# Side-chain changes in an antibody Fv against a DUF2795 protein

## The starting design and how it sat

The starting design was an antibody Fv modelled against a bacterial DUF2795 domain-containing protein. Every structure here, like every gain, loss or tie, was computed rather than measured.

Target sequence: MTRGLGGNSPANVQKYLSGVGYPADKQDLIEAARRNDAPDEVMQTIRKLPEDHYGGPQDVMKGYGEIE

Starting design: VH: EVQLLESGGGLVQPGGSLRLSCAASGFTFSSHEMSWVRQAPGKGLEWVSSIGSRLGNTYYADSVKGRFTISRDNSKNTLYLQMNSLRAEDTAVYYCARFPKSSSDSPDGRGVWGQGTTVTVSS VL: QAVLTQPASLSASPGASASLTCTLRSGFSERINTVYWYQQKPGSPPQYLLRYNSDSNKQQGSGVPSRFSGSKDASANAGILLISGLQSEDEADYYCMIRLGMNEVFGGGTKLTVL

Predicted starting complex, target first:
Amino acid sequence: MTRGLGGNSPANVQKYLSGVGYPADKQDLIEAARRNDAPDEVMQTIRKLPEDHYGGPQDVMKGYGEIE
Amino acid sequence: EVQLLESGGGLVQPGGSLRLSCAASGFTFSSHEMSWVRQAPGKGLEWVSSIGSRLGNTYYADSVKGRFTISRDNSKNTLYLQMNSLRAEDTAVYYCARFPKSSSDSPDGRGVWGQGTTVTVSS
Amino acid sequence: QAVLTQPASLSASPGASASLTCTLRSGFSERINTVYWYQQKPGSPPQYLLRYNSDSNKQQGSGVPSRFSGSKDASANAGILLISGLQSEDEADYYCMIRLGMNEVFGGGTKLTVL
């Protein structure tokens, strides 16, 4: 269940990755989200993504389906 | 203890095929990006191929595209390299490598190399 | 025409420092992001030393002493491996690697001699 302030929905997490340059590693995603003032729930979701390297936003979206 | 153990190397004629295996232990194999890197005798390191952990995306050096196929079986903790249409310039020691994670400070986020397996392509 | 250029050899005295460079060839629009460093001794596989992107995004390899450190020279588009307090066991070949797109690219390696 997502909260109204930013939960871990794929669309909401992508909002906080604005400005990231691809290809990106997970630390690049974390730093981009931090620069965009992502809440802790979004930060935790990004840290749980399964791959360490992402070729584009579509790979980040696929990663959400693999979060365990 | 983290270990990577390559096997399947040998002597093969040009145009032949070999399948390399890399048995992984001591870490959660399914959570790591893996690579094959080779080193020709007396030469430097040359990246061959990489594969993602769960999404399964694969990447290849131009020199091996269309001839080599990287794969993994996460249930068996094993990385593979199928090498077809082998050429003399493919002669090298082939290393299995766990790619270092960008967001982990723990030992399981660090890079690891196997001992290598030797492939010789000669008539 | 190497994509990543490393000097072929470098010599330094025990106790001194060695600065090993890894330069991305001009003509690429990419700037060096994370630089990965590996050590290889004769007859042995490479070993992961460290990676460096920034002081807040770096990682020391397992068992790698803190006298090994990474940095960048942004003006030269180069990664740098610094080895301080050189010891005889630091004599080895050193390779850098970067990602260009999703491809891994190794430099040609530097042979470090400690005399």
């Amino acid at each position: 269940m997502t909260r109204g302030l930013g939960g871990n929905s794929p669309a909401n997490v992508q909002k906080y990755l604005s400005g990231v340059g691809y290809p990106a590693d997970k630390q690049d995603l974390i730093e981009a989200a931090r620069r965009n003032d992502a809440p802790d729930e979004v930060m935790q979701t990004i840290r749980k993504l399964p791959e360490d390297h992402y070729g584009g936003p579509q790979d980040v979206m696929k990663g959400y389906g693999e979060i365990e | 203890e983290v270990q990577l153990l390559e096997s399947g190397g040998g002597l093969v004629q040009p145009g032949g095929s070999l399948r390399l295996s890399c048995a992984a232990s001591g870490f959660t194999f399914s959570s790591h990006e893996m690579s094959w890197v080779r080193q020709a005798p007396g030469k430097g390191l040359e990246w061959v191929s990489s594969i993602g952990s769960r999404l399964g995306n694969t990447y290849y050096a131009d020199s091996v595209k269309g001839r080599f196929t990287i794969s993994r079986d996460n249930s068996k903790n094993t990385l593979y390299l199928q090498m077809n249409s082998l050429r003399a310039e493919d002669t090298a020691v082939y290393y299995c490598a766990r790619f270092p994670k960008s967001s982990s400070d723990s030992p399981d986020g660090r890079g690891v190399w196997g001992q290598g397996t030797t492939v010789t392509v000669s008539s | 025409q190497a994509v990543l250029t490393q000097p072929a050899s470098l010599s330094a005295s025990p106790g001194a420092s060695a600065s090993l460079t890894c330069t991305l060839r001009s003509g690429f629009s990419e700037r060096i992001n994370t630089v990965y460093w590996y050590q290889q001794k004769p007859g042995s596989p490479p070993q992961y030393l460290l990676r460096y992107n920034s002081d807040s995004n770096k990682q020391q390899g397992s068992g790698v002493p803190s006298r090994f450190s990474g940095s960048k020279d942004a003006s030269a588009n180069a990664g740098i491996l610094l080895i301080s307090g050189l010891q005889s066991e630091d004599e080895a070949d050193y390779y850098c690697m970067i990602r260009l797109g999703m491809n891994e690219v190794f430099g040609g390696g530097t042979k470090l001699t400690v005399l």

Binder residues are marked HC (heavy chain) or LC (light chain), and numbering is sequential along each chain rather than by an antibody scheme.

The Fv sat around the target loop from P50 to G55. In CDR-H2, HC S53, R54 and L55 all hydrogen-bonded to target E51 through their backbones. In CDR-H3, HC S102 held target D52 with both backbone and side chain. HC E33, HC F99, LC R99 and LC M102 surrounded target H53. Each mutant was made from, and compared with, the best design so far, called the parent.

## HC S102G

The HC S102G change was predicted to compromise affinity for the target. The serine had lain against target D25 and hydrogen-bonded to target D52 and the backbone of K26 and Q27. The mutant could not be placed reliably. Glycine has no hydroxyl and makes loops more flexible, and either could account for the loss.

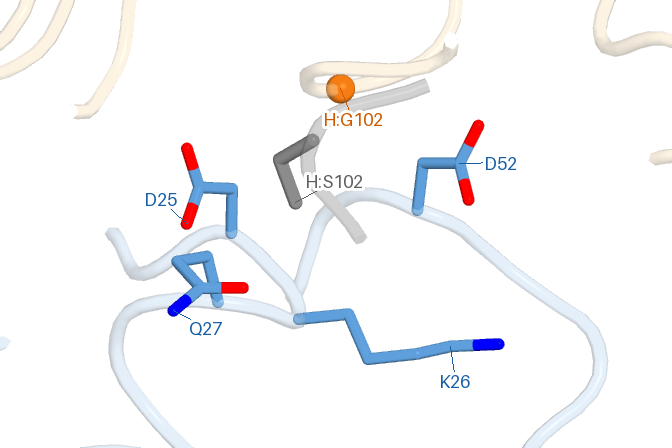
HC S102G near target D25, K26, Q27 and D52, with the old side chain gray, the new residue orange and target residues blue. These views use one predicted model apiece and draw its polar contacts as dashes; the text counts only contacts that most of the models share.

## HC E33H + HC R54S

HC E33H + HC R54S, as modelled against the target: unfavorable. HC E33, in CDR-H1, had hydrogen-bonded to target H53, while HC R54 had rested on target P50 and formed a salt bridge with E68. Serine could not replace that charge pair, but no dependable structure emerged, and the cost could not be divided between the changes.

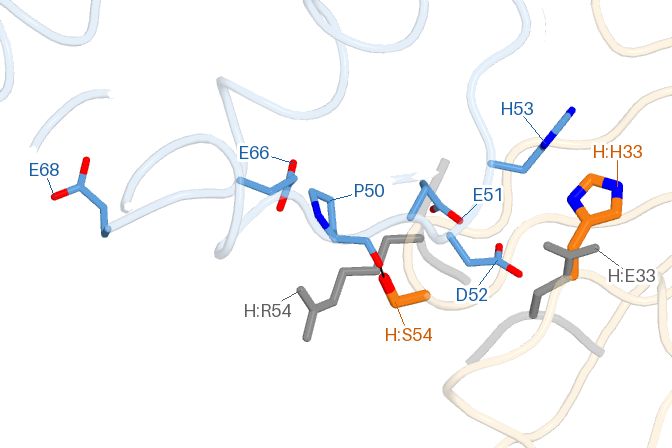
HC E33H + HC R54S with target P50 to H53, E66 and E68.

## HC F99N

In a word, the prediction for HC F99N was better. The CDR-H3 phenylalanine had leaned on target H53, whereas asparagine made no lasting target contact. Farther along the loop, HC D105 gained a salt bridge with target R47. Removing the bulky ring may have let CDR-H3 settle more comfortably. This mutant became the parent.

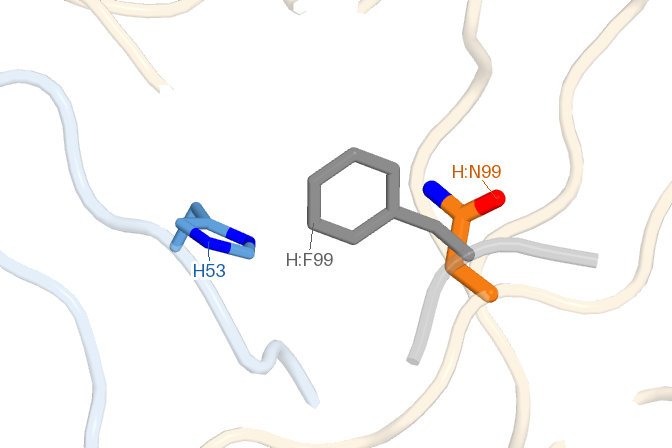
HC F99N beside target H53.

## HC K101E + HC S102Y

HC K101E + HC S102Y was modelled next, and it appeared to impair binding severely. HC K101 had only grazed target D52, while HC S102 had hydrogen-bonded to it. The mutant's position was uncertain. Plausibly, glutamate repelled the aspartate, tyrosine crowded a space suited to serine, or both.

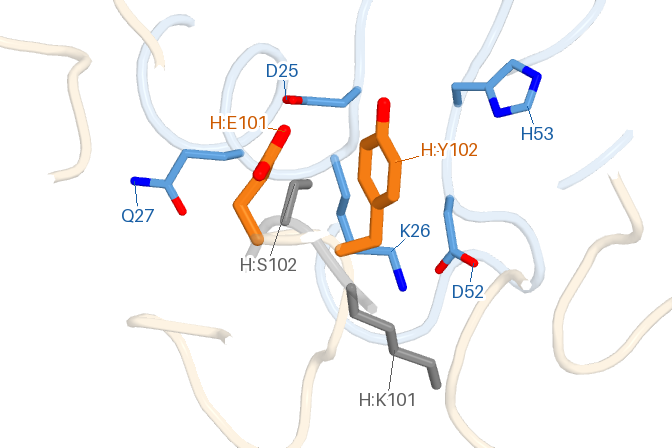
HC K101E + HC S102Y with target D25 to Q27, D52 and H53.

## LC N57H

Modelling suggested that, upon LC N57H, the binder roughly retained its affinity. At this CDR-L2 position, histidine lay against target Q27 just as asparagine had. The salt bridge from HC D105 to target R47 disappeared without evident cost, suggesting that it was dispensable. The change was not carried forward.

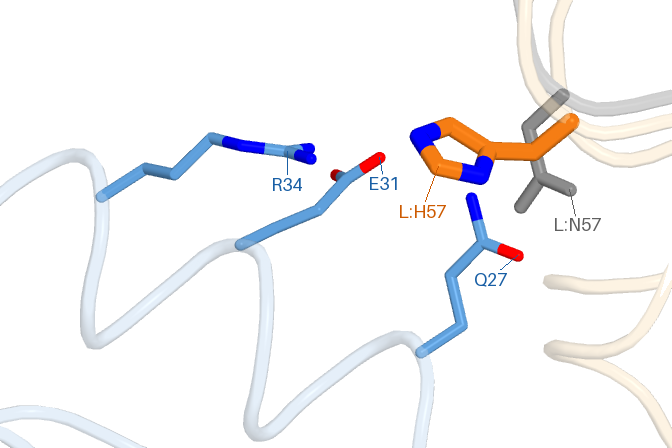
LC N57H with target Q27, E31 and R34.

## LC R99N

Relative to the parent, LC R99N made the predicted interaction neither clearly stronger nor weaker. Asparagine preserved both the hydrogen bond and the packing that this CDR-L3 arginine had made with target H53, so a positive charge seemed unnecessary here. HC E33 gained packing and a hydrogen bond to the backbone at target D52, but also approached the like-charged E51, effects that may have cancelled. The parent was kept.

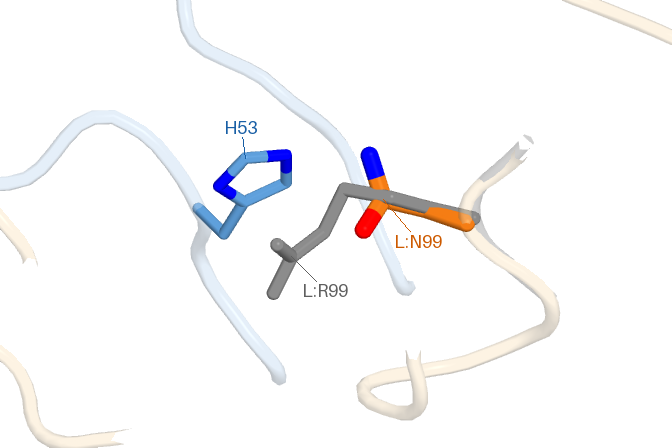
LC R99N beside target H53.

## HC P100Y

The HC P100Y change sharply compromised computed affinity. The proline had made only glancing contact with target D52, and the mutant had no trustworthy placement, so contacts did not explain the loss. Proline restricts the backbone and may have held CDR-H3 in shape; tyrosine may also have been too large.

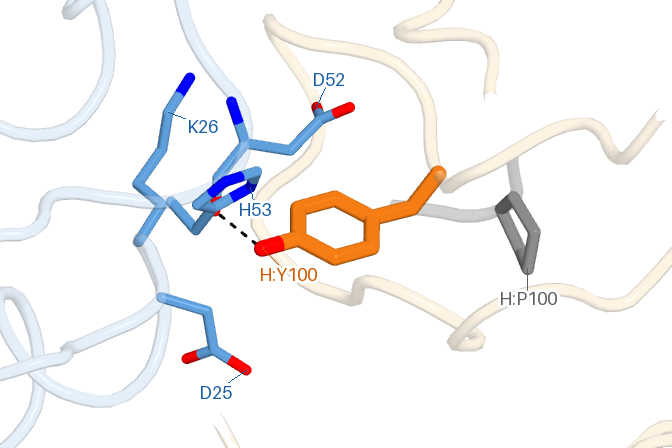
HC P100Y with target D25, K26, D52 and H53.

## HC N99L

HC N99L against the target: essentially no predicted effect. Neither asparagine nor leucine touched the target consistently. HC E33 gained hydrogen bonds to the backbone of target D52 and H53 while nearing the negative E51. Since a polar and a nonpolar residue served about equally, the earlier gain here probably came from losing phenylalanine. Asparagine stayed in the parent.

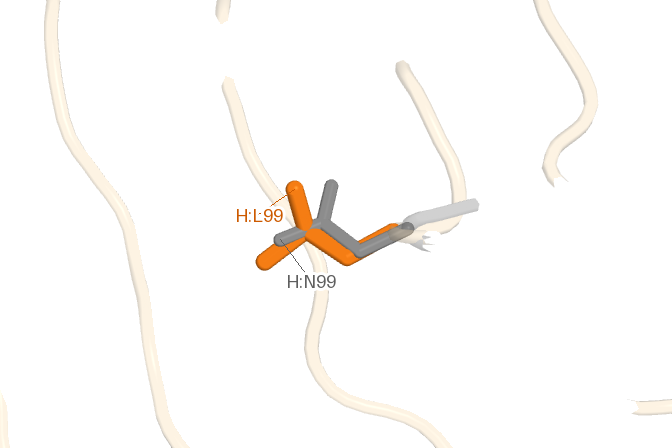
HC N99L, with no target residue near enough to be drawn.

## HC E33S + LC M102F

Summed up briefly, the prediction for HC E33S + LC M102F was far worse. HC E33 had hydrogen-bonded to target H53, though close to the like-charged D52. LC M102, in CDR-L3, had stretched across target P23, H53, Y54 and G55. No convincing complex was obtained. Serine may have been too short, or phenylalanine too rigid to follow the surface as methionine had, but neither was tested alone.

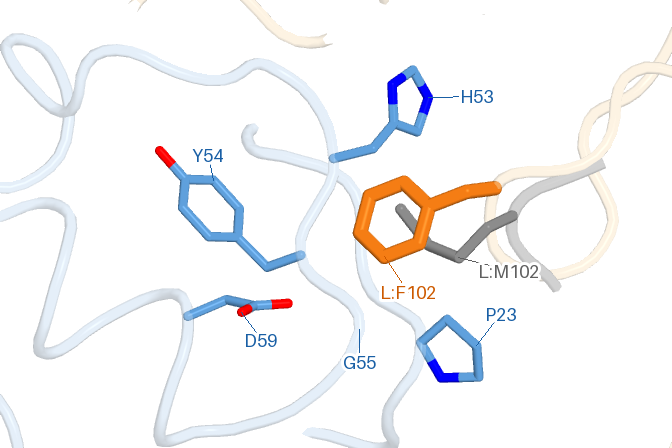
LC M102F, with the mutant laid onto the parent's pose, near target P23, H53, Y54, G55 and D59.

## HC S102D

The change modelled here was HC S102D, and it appeared to impair binding greatly. The serine hydroxyl had sat between target D25 and D52, hydrogen-bonding to the latter. Although the new contacts could not be established, a charged aspartate cannot donate that side-chain bond and would probably be repelled by both acids.

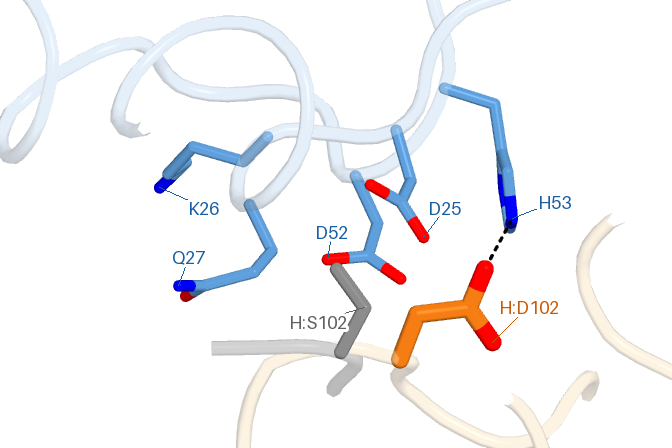
HC S102D with target D25 to Q27, D52 and H53.

## HC L55R + HC S102T

Modelling suggested that, upon HC L55R + HC S102T, the binder lost affinity. HC L55 had nestled against target E51 and the helix residues K62, G63 and E66, while HC S102 had gripped target D52. The mutant's binding geometry was unresolved. Arginine would bring positive charge near target K62, and threonine would keep the hydroxyl but add a methyl group in close quarters. Either could have been responsible.

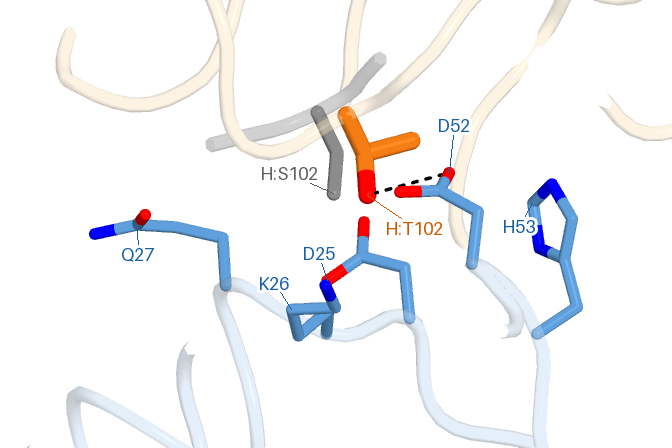
HC S102T with target D25 to Q27, D52 and H53.

## HC S31T + HC D105E

Relative to the parent, HC S31T + HC D105E left the computed interaction about as strong. HC S31, in CDR-H1, had merely brushed target P50, and threonine made no persistent contact. At HC 105, glutamate kept the aspartate's packing and salt bridge with target R47. These conservative changes seemed tolerated, but neither was carried forward.

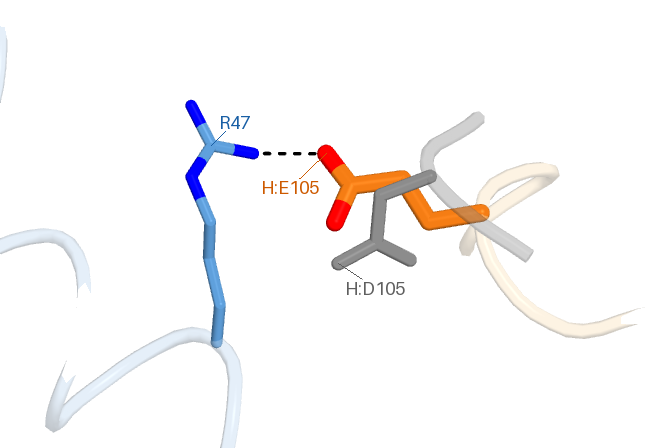
HC D105E beside target R47.

## LC R99S

The LC R99S change was predicted to compromise affinity severely. Arginine had both packed against target H53 and hydrogen-bonded to it, whereas the serine mutant could not be positioned with confidence. Because asparagine had maintained both contacts, lost charge was an unlikely explanation. More probably, serine was too small to reach the histidine.

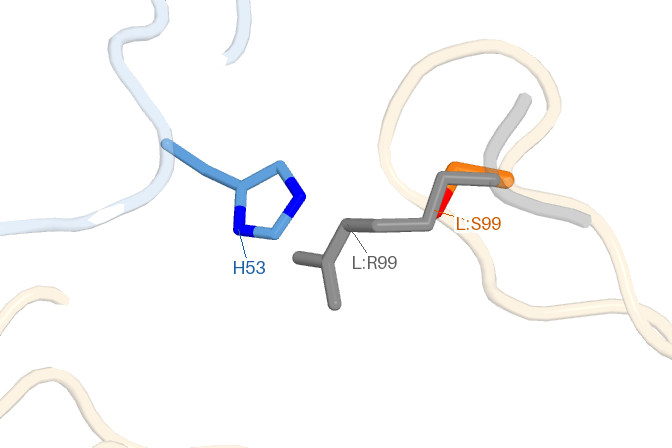
LC R99S, laid onto the parent's pose, beside target H53.

## HC R54M + HC S103K

HC R54M + HC S103K, as modelled against the target: strongly unfavorable. HC R54 had contacted target P50 and E51 and paired with E68, while HC S103 had lightly touched target Q27, I30 and D52. Methionine could not form the salt bridge, and lysine may have crowded CDR-H3. Without a reliable structure or single mutants, the cause remained open.

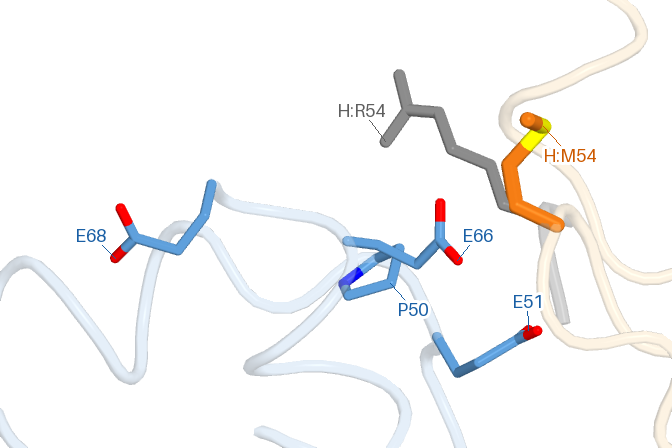
HC R54M with target P50, E51, E66 and E68.

## HC L55Y

In short, HC L55Y was predicted to be much worse. Leucine had fitted against target K62, G63 and E66 while its backbone bonded to target E51. No clear binding mode was found with tyrosine. Its larger ring may have collided with the helix and displaced CDR-H2.

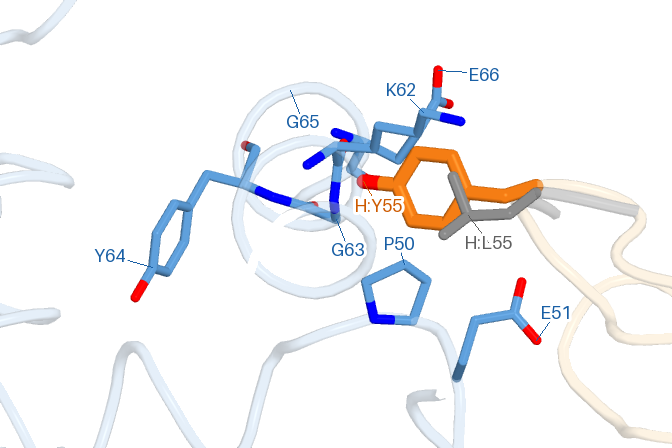
HC L55Y, laid onto the parent's pose, with target P50, E51 and K62 to E66.

## HC G52S

When HC G52S was modelled, it appeared to enhance binding. Glycine and serine alike only skimmed target E51. Elsewhere, LC S56 gained a hydrogen bond to target E31, while HC R54 lost its packing with target P50 and HC D105 its salt bridge with target R47. These shifts did not clearly explain the gain, though serine may have steadied CDR-H2. This mutant became the parent.

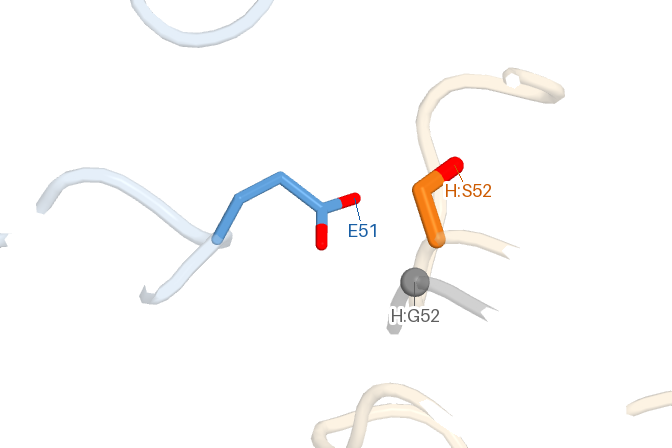
HC G52S beside target E51.

## LC N53K + LC E104W

Modelling suggested that, upon LC N53K + LC E104W, the binder gained affinity. In CDR-L2, asparagine had scarcely reached target D28, whereas lysine formed salt bridges with both D25 and D28. LC 104, in CDR-L3, had no stable target contact before or after. HC S103 gained hydrogen bonds to target D52, while HC S53 and HC S102 lost theirs to the target backbone.

Lysine suited the acidic patch, but replacing the glutamate also removed negative charge from a binder facing an acidic surface, so neither change could take sole credit. Both were carried forward.

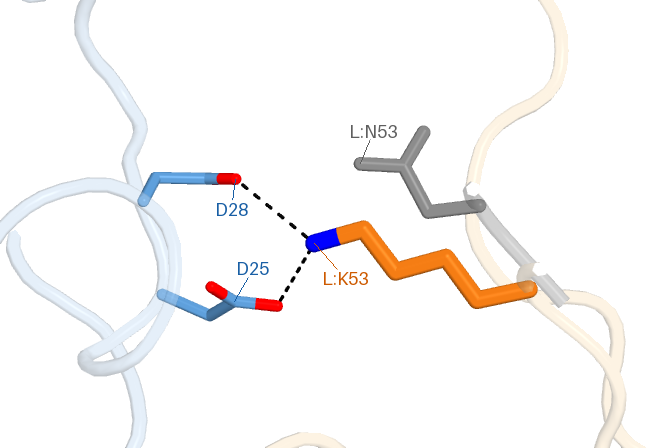
LC N53K with target D25 and D28.

## The resulting design

The best design carried HC G52S + HC F99N + LC N53K + LC E104W. It was predicted to be far better than the start, although confidence in its modelled interface was only moderate.

Final design: VH: EVQLLESGGGLVQPGGSLRLSCAASGFTFSSHEMSWVRQAPGKGLEWVSSISSRLGNTYYADSVKGRFTISRDNSKNTLYLQMNSLRAEDTAVYYCARNPKSSSDSPDGRGVWGQGTTVTVSS VL: QAVLTQPASLSASPGASASLTCTLRSGFSERINTVYWYQQKPGSPPQYLLRYKSDSNKQQGSGVPSRFSGSKDASANAGILLISGLQSEDEADYYCMIRLGMNWVFGGGTKLTVL

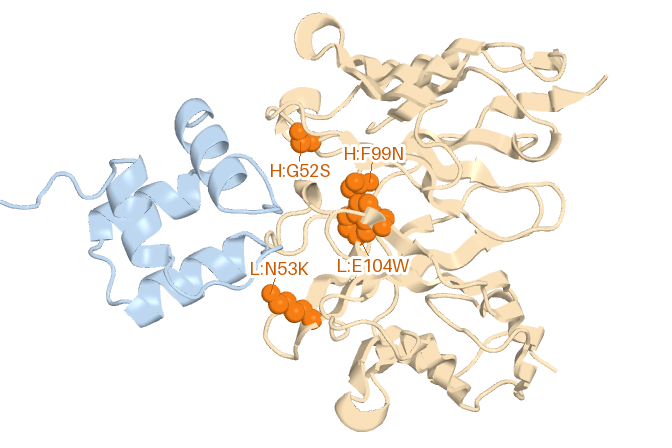
The whole final complex, with the target pale blue, the binder pale orange and side chains that differ from the start as orange spheres.

## What this target wanted from a binder

The predictions favored hydrogen-bond donors around the target's acidic loop. In the final model, HC S53, R54 and L55 held target E51, and the small hydroxyl-bearing HC S102 and S103 held target D52, with HC K101 packed alongside. Leucine at HC 55 fitted against the target helix, where HC N57 hydrogen-bonded to D59 and K62.

On the light chain, the favored design had lysine at LC 53 facing target D25 and D28, and flexible methionine at LC 102 over target H53 to G55. LC 99 appeared to need enough reach for target H53, supplied by arginine or asparagine. Just behind the contacts, serine was preferred to glycine at HC 52, and asparagine or leucine to phenylalanine at HC 99.

The predictions argued against tyrosine at HC 55 or HC 100, serine at LC 99, and glycine or especially aspartate at HC 102. Replacing HC E33, HC R54, HC K101, HC S103 or LC M102 also looked risky, though that evidence came only from paired changes.